The binder covered a largely helical face of a CZB domain-containing protein from Campylobacter. On this surface, a tyrosine, a phenylalanine and several aliphatic side chains formed a nonpolar patch, bordered by lysines and acidic residues. The starting design, a 63-residue minibinder, laid two helices across it.

Target sequence: MRSLATQNKTMSDTHELSNTINYNFQKALSTIFISLIKLDHLLFKVKGYKAIFDENLGEKFADHHSCRLGKWYETGRGKELFSKYQNYAKLEPVHKDVHENIANAHKIMVKHGKTNGCLDKIYKQLNVAESASESVIDILNTLLNERIKELKVKFNKI

Starting binder sequence: MSKSEILAFLIVFFNVNIDIKVQEVDDSDLDDDEKKKEKKKLRKNHREPILKIFKFLDDEDNQ

Predicted structure:
């Protein structure tokens, strides 16, 4: 049988290893969830730009509730893992702005075409959408960093 | 490769590139105020090229 001193050291080493494994796993999982949501956001923008460029009159744009980021935010992994952080609530209005300005730019193209007067309005909407998109990405990065800091404390990695 | 596909590629390229650069700022030794300032500068420089490229490609199609 192991001595009491040896058993205490073995248990301490096992606890430290468990903390390291758990920290790295939770960090990786959180990073993957944020990366997938950034990708979904980027693909929505690409869809918008391509529809306007190609003059696709029939293209449809989900509102910010029904897209994958919206579902992630309201009922999904975003709400589960990130809703405790103060910056979480800041995501919805800027995410809404991206969806609305992309859809509006497309609507102008559908109603009026890409004439010189309407083209400037389309570009103005796309510029607002890009500004809001920068905020979406910055908030997602902030949420990930807040969670990583919490995980470091939880698993004694400070 | 169509102009629409070139546009899609450039949007992906610029967004991925700027996100990498923003992460490098966050990992740097700069203080929080300087990090905010540097990220704002990066975001501004990224947005301008995307819209200029979109306008350029769109203008060429419309003559």
């Amino acid at each position: 049988m192991r001595s009491l001193a040896t058993q205490n050291k073995t248990m301490s080493d096992t606890h430290e290893l468990s903390n390291t494994i758990n920290y790295n796993f939770q960090k990786a999982l959180s990073t993957i969830f944020i990366s997938l949501i950034k990708l979904d956001h980027l693909l929505f923008k690409v869809k918008g730009y391509k529809a306007i460029f190609d003059e696709n009159l029939g293209e449809k744009f989900a509102d910010h509730h029904s897209c994958r980021l919206g579902k992630w935010y309201e009922t999904g992994r975003g709400k589960e893992l990130f809703s405790k952080y103060q910056n979480y609530a800041k995501l919805e209005p800027v995410h809404k702005d991206v969806h609305e300005n992309i859809a509006n730019a497309h609507k102008i193209m559908v109603k009026h075409g890409k004439t010189n007067g309407c083209l400037d309005k389309i570009y103005k909407q796309l510029n607002v959408a890009e500004s809001a998109s920068e905020s979406v990405i910055d908030i997602l990065n902030t949420l990930l960093n807040e969670r990583i800091k919490e995980l470091k404390v939880k698993f004694n990695k400070i | 490769m169509s102009k629409s596909e070139i546009l899609a590629f450039l949007i992906v390229f610029f967004n991925v590139n700027i996100d990498i650069k923003v992460q490098e700022v966050d990992d740097s030794d700069l203080d929080d105020d300087e990090k905010k300032k540097e990220k704002k500068k990066l975001r501004k420089n990224h947005r301008e090229p995307i819209l200029k490229i979109f306008k350029f490609l769109d203008d060429e199609d419309n003559q």

All structures and effects on binding described here were computed, with each design judged by how its predicted interface scored, and nothing was measured. Each variant was built on the working design, the best up to that point, and compared with it. Mutated residues always belong to the binder, and their contact partners to the target.

## Variant 1: positions 12 and 47

The first variant had leucine in place of Val12, which rested on target Leu42, and serine in place of Arg47, which touched target Glu130 and Ser131 and formed a salt bridge with Glu134. The score was essentially unchanged, and the starting design was kept. Leu12 extended to target Leu43 and Val46, while Ser47 made only a hydrogen bond to Glu134. Added packing may have offset the lost salt bridge.

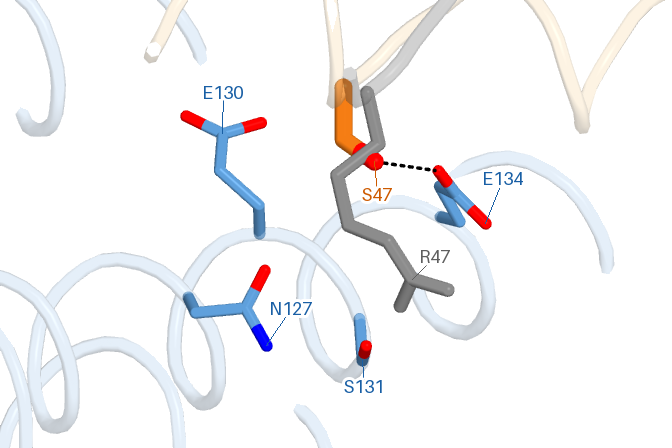
Serine (new, orange) in place of Arg47 (old, gray), with target Glu130, Ser131 and Glu134 in blue. In every panel, a dashed line is a polar contact in that particular model; some don't hold up in repeat predictions, and the text doesn't count them.

## Variant 2: positions 4 and 47

Isoleucine was put in place of Ser4, which touched target Phe53 and hydrogen-bonded to Asp54, and leucine in place of Arg47, the partner of target Glu134. This variant scored far below the working design and could not be placed reliably on the target. Both mutations removed polar partners of target carboxylates, a plausible cost.

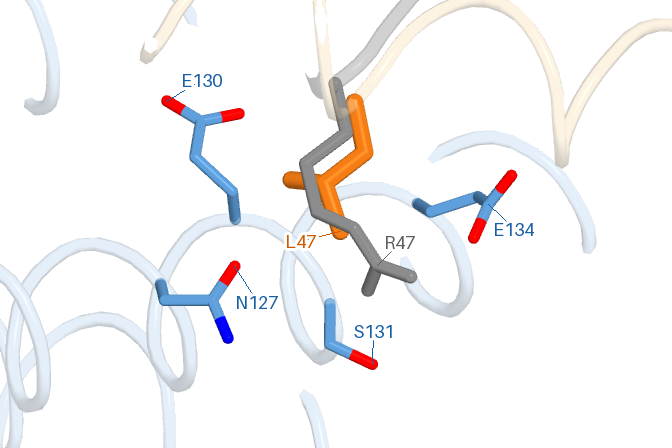
Leucine in place of Arg47, near target Glu130, Ser131 and Glu134.

## Variant 3: positions 7, 8, 43 and 57

Helix 1 received phenylalanine in place of Leu7, which lay on target Tyr49 and Phe53, and arginine in place of Ala8, which touched Lys50. Helix 2 received isoleucine in place of Arg43, salt-bridged to target Asp138, and methionine in place of Leu57, another neighbor of Phe53. Predicted affinity was much lower, and no dependable binding arrangement emerged. Crowding at the aromatic patch, repulsion from Lys50 or the lost salt bridge could each have contributed.

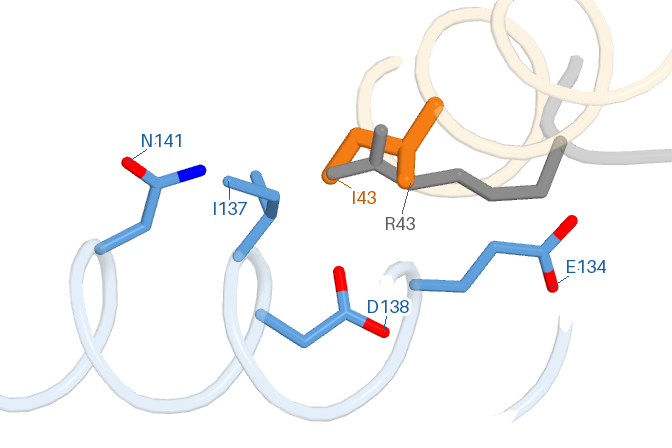
Isoleucine in place of Arg43, near target Glu134, Ile137 and Asp138.

## Variant 4: positions 15 and 58

Aspartate went in place of Asn15, which hydrogen-bonded to target Lys45, and tyrosine in place of Asp58, which touched target Phe53, paired with Lys114 and hydrogen-bonded to Tyr123. The modelled interaction got stronger, and both mutations were carried forward. Asp15 formed a salt bridge with Lys45, although it sat near the like charge of target Glu130, and Tyr58 lay against target Phe53 and Leu119. The new charge pair, the added nonpolar contact or both could explain the gain.

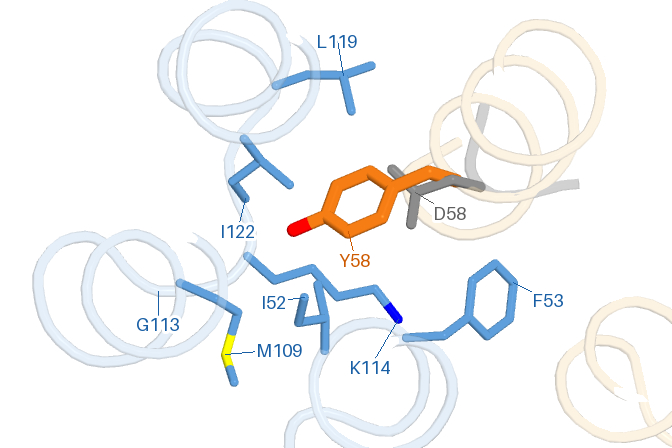
Tyrosine in place of Asp58, with target Phe53, Lys114 and Leu119.

## Variant 5: positions 51 and 62

This variant carried tyrosine in place of Leu51, which contacted target Tyr123, Leu126 and Asn127, and glutamine in place of Asn62, which touched target Lys114 and hydrogen-bonded to Asn116. It was inferior by the score and was dropped. Tyr51 retained only Tyr123, Gln62 had no lasting partner, and binder Phe54 lost contact with target Ile52, Ile122 and Leu126. The larger ring may have disturbed the neighboring packing.

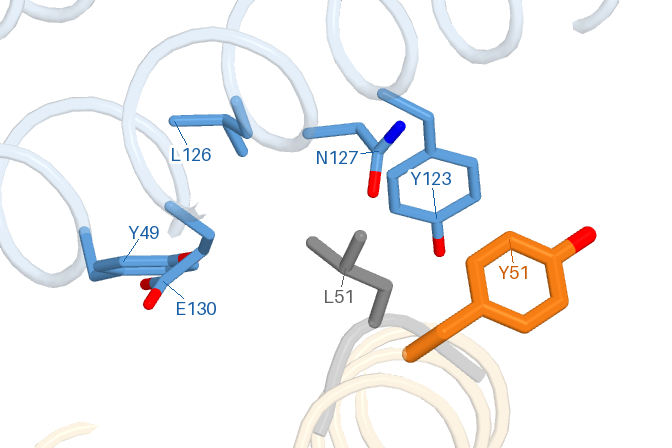
Tyrosine in place of Leu51, with target Tyr123, Leu126 and Asn127.

## Variant 6: positions 12, 50 and 61

The mutations were isoleucine in place of Val12, on target Leu42; valine in place of Ile50, which grazed target Tyr49; and lysine in place of Asp61, which touched target Phe53 and paired with Lys114. Predicted affinity was higher, and this became the working design. Ile12 spanned target Leu42 and Val46, Val50 met Tyr49, and Lys61 hydrogen-bonded to the Phe53 backbone. Binder Tyr58 also gained a hydrogen bond to target Glu55. Together these changes apparently outweighed the lost salt bridge.

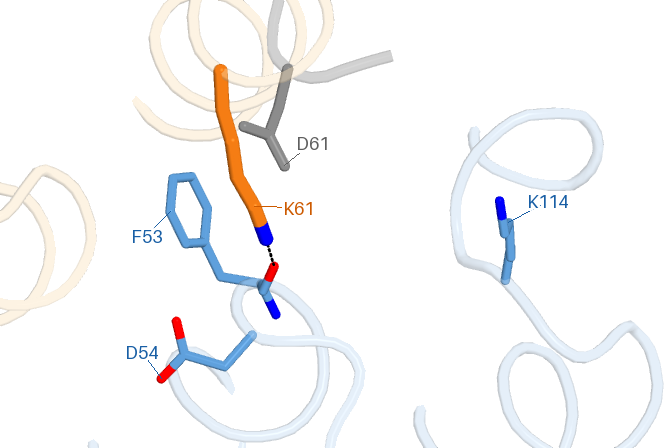
Lysine in place of Asp61, with target Phe53, Asp54 and Lys114.

## Variant 7: positions 5, 24, 51 and 52

Aspartate in place of Glu5 and alanine in place of Glu24 altered positions without stable target contacts. With them came isoleucine in place of Leu51, which touched target Tyr49, Tyr123, Leu126 and Asn127, and glycine in place of Lys52, whose backbone hydrogen-bonded to Tyr123. The variant scored above the working design and replaced it. Asp5 paired with target Lys50, Ile51 lay against Leu126, Asn127 and Glu130, and Ala24 and Gly52 had no steady partners. The salt bridge or the shifted packing may have helped, but neither was isolated.

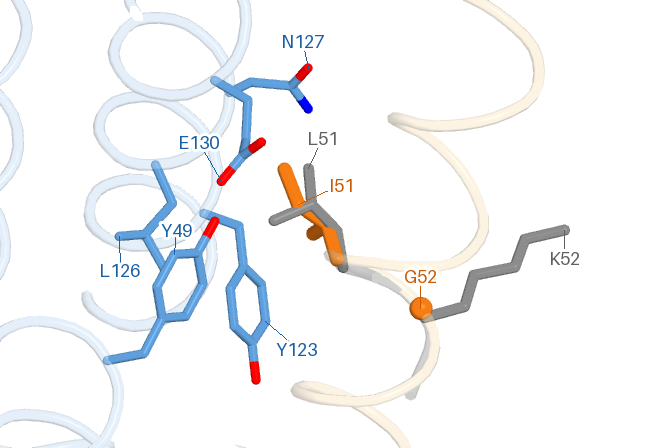
Isoleucine in place of Leu51 and glycine in place of Lys52, with target Tyr123, Leu126 and Asn127.

## Variant 8: positions 3, 7, 15 and 19

Arginine in place of Lys3 and phenylalanine in place of Leu7 changed residues lying on target Phe53. Glutamate in place of Asp15 and proline in place of Asp19 changed the salt-bridge partners of target Lys45 and Lys38, respectively. The combination was expected to hurt binding severely, and its position on the target was uncertain. Proline, which lacks a backbone amide hydrogen, may have distorted helix 1, though the other mutations could share responsibility.

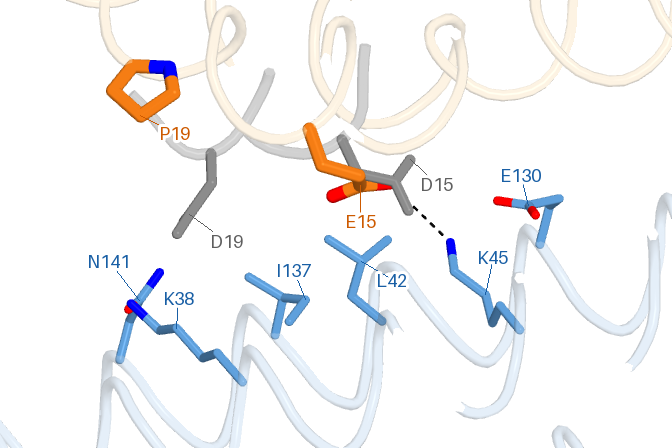
Glutamate in place of Asp15 and proline in place of Asp19, with target Lys38 and Lys45.

## Variant 9: positions 7, 12, 54 and 57

Lysine went in place of Leu7, alanine in place of Phe54 and glutamine in place of Leu57. All had touched target Phe53, and the first two Tyr49 as well. Valine also returned in place of Ile12, which covered target Leu42 and Val46. The modelled interaction got much weaker. Lys7 and Gln57 found no stable partners, Ala54 kept only Phe53, and Val12 only Val46. Stripping nonpolar cover from the target's aromatic rings was the likely cause.

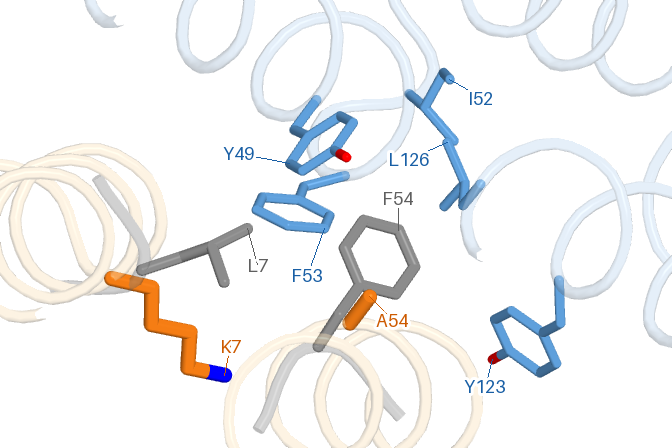
Alanine in place of Phe54 and lysine in place of Leu7, with target Tyr49, Ile52 and Phe53.

## Variant 10: positions 16 and 46

Isoleucine was tried in place of Val16, which brushed target Leu42, with lysine in place of His46, in light contact with target Glu130 and Glu134. Predicted affinity was lower. Ile16 remained peripheral, whereas Lys46 paired with Glu130 but came close to target Lys45. Repulsion between the lysines may have outweighed the new salt bridge.

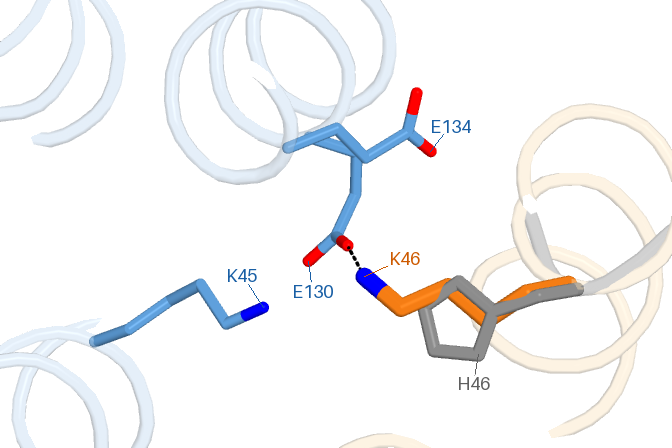
Lysine in place of His46, with target Lys45, Glu130 and Glu134.

## Variant 11: positions 5, 19 and 57

This variant had phenylalanine in place of Asp5, the partner of target Lys50; glutamine in place of Asp19, which engaged target Lys38 and Asn141; and valine in place of Leu57, on target Phe53. It was far inferior by the score. Phe5 made no steady contact and Gln19 only skimmed Lys38. Val57 still reached Phe53, but binder Leu7 left target Tyr49. Lost charge pairing and looser packing probably both counted.

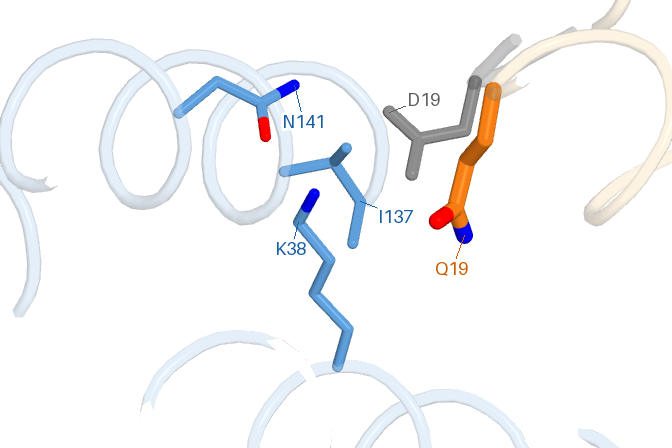
Glutamine in place of Asp19, with target Lys38, Ile137 and Asn141.

## Variant 12: positions 3 and 58

Proline went in place of Lys3, which leaned on target Phe53, and aspartate in place of Tyr58, which contacted target Phe53, Glu55, Lys114 and Leu119. The pair scored below the working design. Pro3 still touched Phe53, and Asp58 recovered its salt bridge to Lys114 but lacked the Glu55 and Leu119 contacts. As in variant 4, tyrosine seemed the better fit, although an effect of the proline could not be excluded.

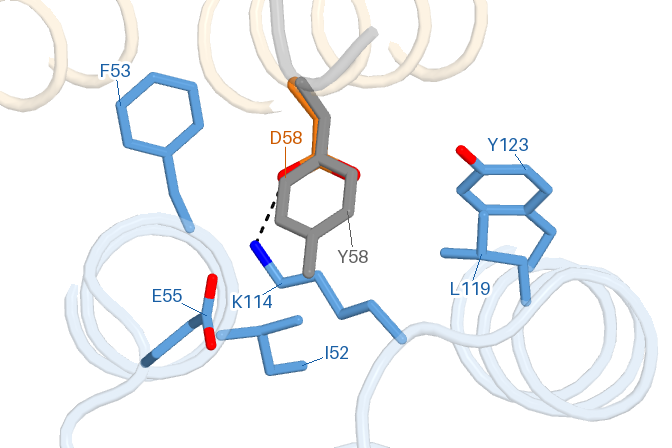
Aspartate in place of Tyr58, with target Phe53, Glu55, Lys114 and Leu119.

## Variant 13: positions 3, 4, 47 and 61

Around target Phe53, leucine went in place of Lys3, tyrosine in place of Ser4, which also hydrogen-bonded to Asp54, and histidine in place of Lys61. Lysine went in place of Arg47, the partner of target Glu134. Predicted affinity fell steeply. Tyr4 contacted target Val46 and Lys50 without the Asp54 bond, Leu3 and His61 stayed on Phe53, and Lys47 hydrogen-bonded to Asn127 and Ser131 but missed Glu134. Bulk at position 4 may have shifted helix 1, since binder Leu7 and Ala8 also lost contacts.

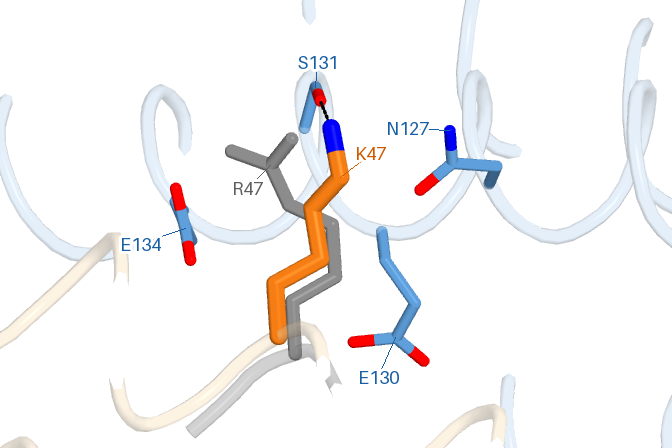
Lysine in place of Arg47, with target Asn127, Ser131 and Glu134.

## Variant 14: positions 11, 43, 58 and 62

Alanine was put in place of Ile11, which covered target Val46 and Tyr49, and asparagine in place of both Arg43, on target Glu134, and Tyr58, between target Phe53 and Leu119. Glutamate went in place of Asn62, which grazed target Glu55 and Lys114. The modelled interaction became far weaker. Ala11 lost Val46, Asn58 lost Glu55 and Leu119, and Glu62 brought a like charge toward Glu55, while Asn43 kept its contact. Reduced packing and repulsion were both plausible causes.

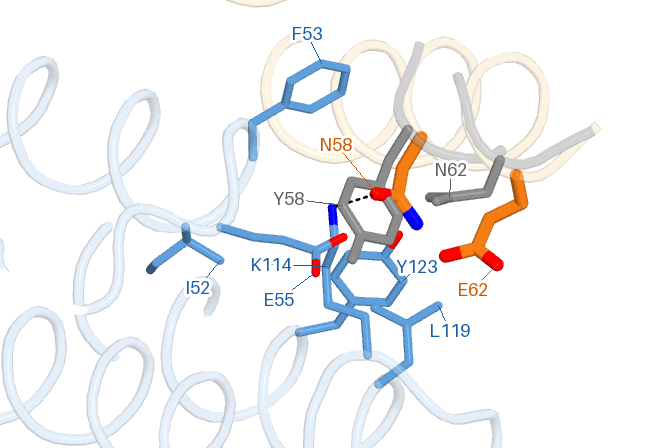
Asparagine in place of Tyr58 and glutamate in place of Asn62, with target Phe53, Glu55 and Lys114.

## Variant 15: positions 7, 12, 23 and 58

The variant combined isoleucine in place of Leu7, on target Tyr49 and Phe53; methionine in place of Ile12, on Leu42 and Val46; glutamate in place of Gln23, on Asn141; and arginine in place of Tyr58, whose partners included Phe53 and Leu119. It scored far below the working design. Ile7 lost Tyr49, Met12 traded Leu42 for Leu43, Glu23 disengaged, and Arg58 made only a salt bridge to target Glu55. That pair apparently could not make up for the lost packing.

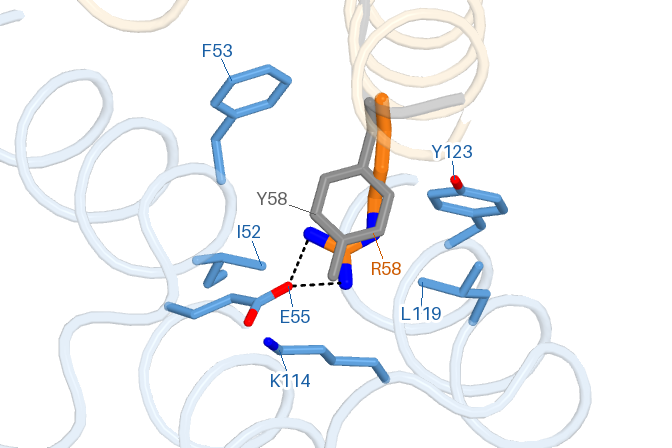
Arginine in place of Tyr58, with target Phe53, Glu55 and Leu119.

## Variant 16: positions 7 and 47

Phenylalanine in place of Leu7, which spanned target Tyr49 and Phe53, was combined with lysine in place of Arg47, salt-bridged to target Glu134. These mutations were expected to hurt binding greatly. Phe7 touched only Tyr49, binder Ile11 lost target Val46, and Lys47 again turned from Glu134 to Asn127 and Ser131. The ring may have been too bulky, but both mutations had appeared in other low-scoring variants, and their effects could not be separated.

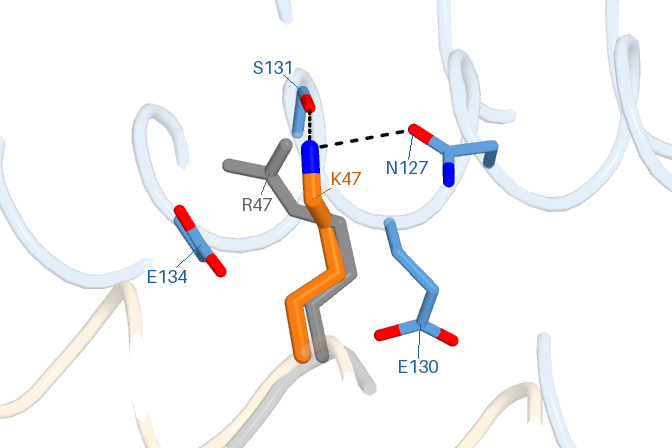
Lysine in place of Arg47, with target Asn127, Glu130, Ser131 and Glu134.

## Variant 17: positions 5 and 39

Threonine went in place of Asp5 and arginine in place of Lys39, residues that formed salt bridges with target Lys50 and Asp138, respectively. Predicted affinity stayed about level, and the working design was retained. Thr5 only brushed Lys50, and Arg39 had no lasting partner. Both salt bridges therefore seemed dispensable, perhaps because water competes well for exposed charges.

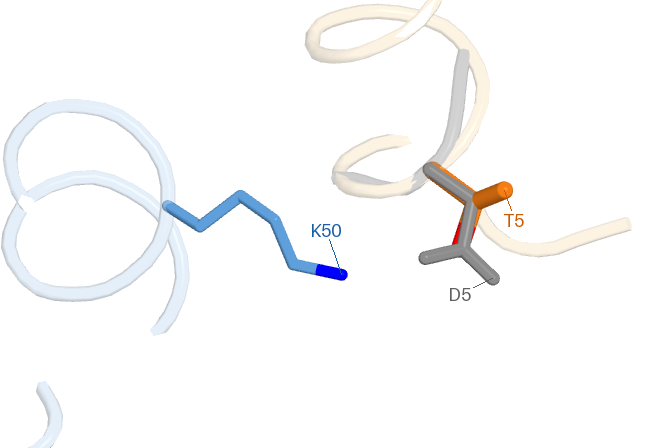
Threonine in place of Asp5, with target Lys50.

## Variant 18: positions 13, 40 and 46

Tyrosine in place of Phe13 and alanine in place of Lys40 changed residues without steady target contacts, while lysine went in place of His46, which skimmed target Glu130 and Glu134. The variant was inferior by the score. Tyr13 and Ala40 remained unengaged, and Lys46 again paired with Glu130 close to target Lys45. The resemblance to variant 10 supported repulsion as a cause without proving it.

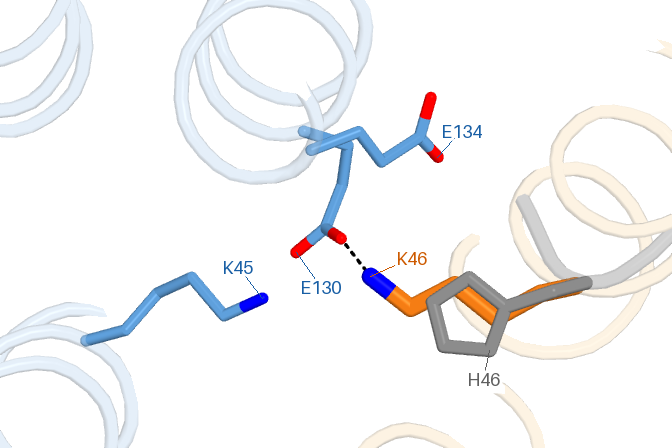
Lysine in place of His46, beside target Lys45, Glu130 and Glu134.

## The final design and what the predictions favored

The best design was variant 7, which included the mutations of variants 4 and 6. It scored far above the starting design, and its interface was predicted with confidence.

Final binder sequence: MSKSDILAFLIIFFDVNIDIKVQAVDDSDLDDDEKKKEKKKLRKNHREPVIGIFKFLYDEKNQ

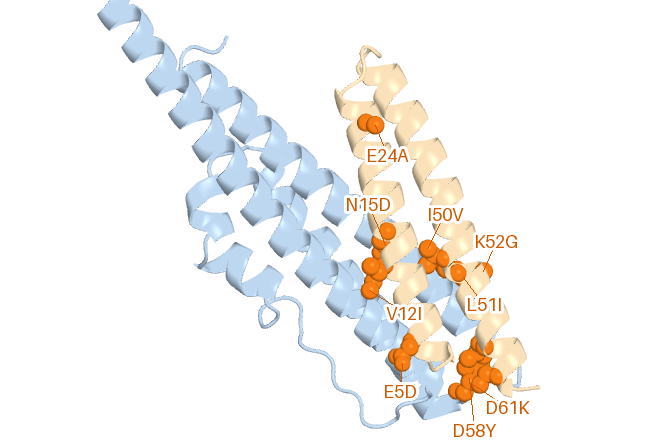
The final complex, with the target in pale blue, the binder in pale orange and side chains that differ from the start as orange spheres.

Because mutations always came in groups, preferences at single positions remained inferences. The predictions chiefly favored close nonpolar cover of target Tyr49 and Phe53, supplied by binder Leu7, Ile11, Phe54 and Leu57, with Tyr58 extending it to target Leu119. Branched aliphatic residues suited binder position 12, over target Leu42 and Val46, and position 51, over target Leu126. Small residues appeared to suit binder positions 4 and 8.

Around this core, the predictions favored aspartates at binder positions 15 and 19, facing target Lys45 and Lys38, and lysine at 61, reaching the target Phe53 backbone. Arginine at 47 paired with target Glu134, although serine was tolerated in one combination. The predictions disfavored variants that replaced binder Leu7, shrank Ile11 or Phe54, removed the Tyr58 ring, put tyrosine at 4 or 51, introduced proline within helix 1, or set a lysine at 46 beside target Lys45.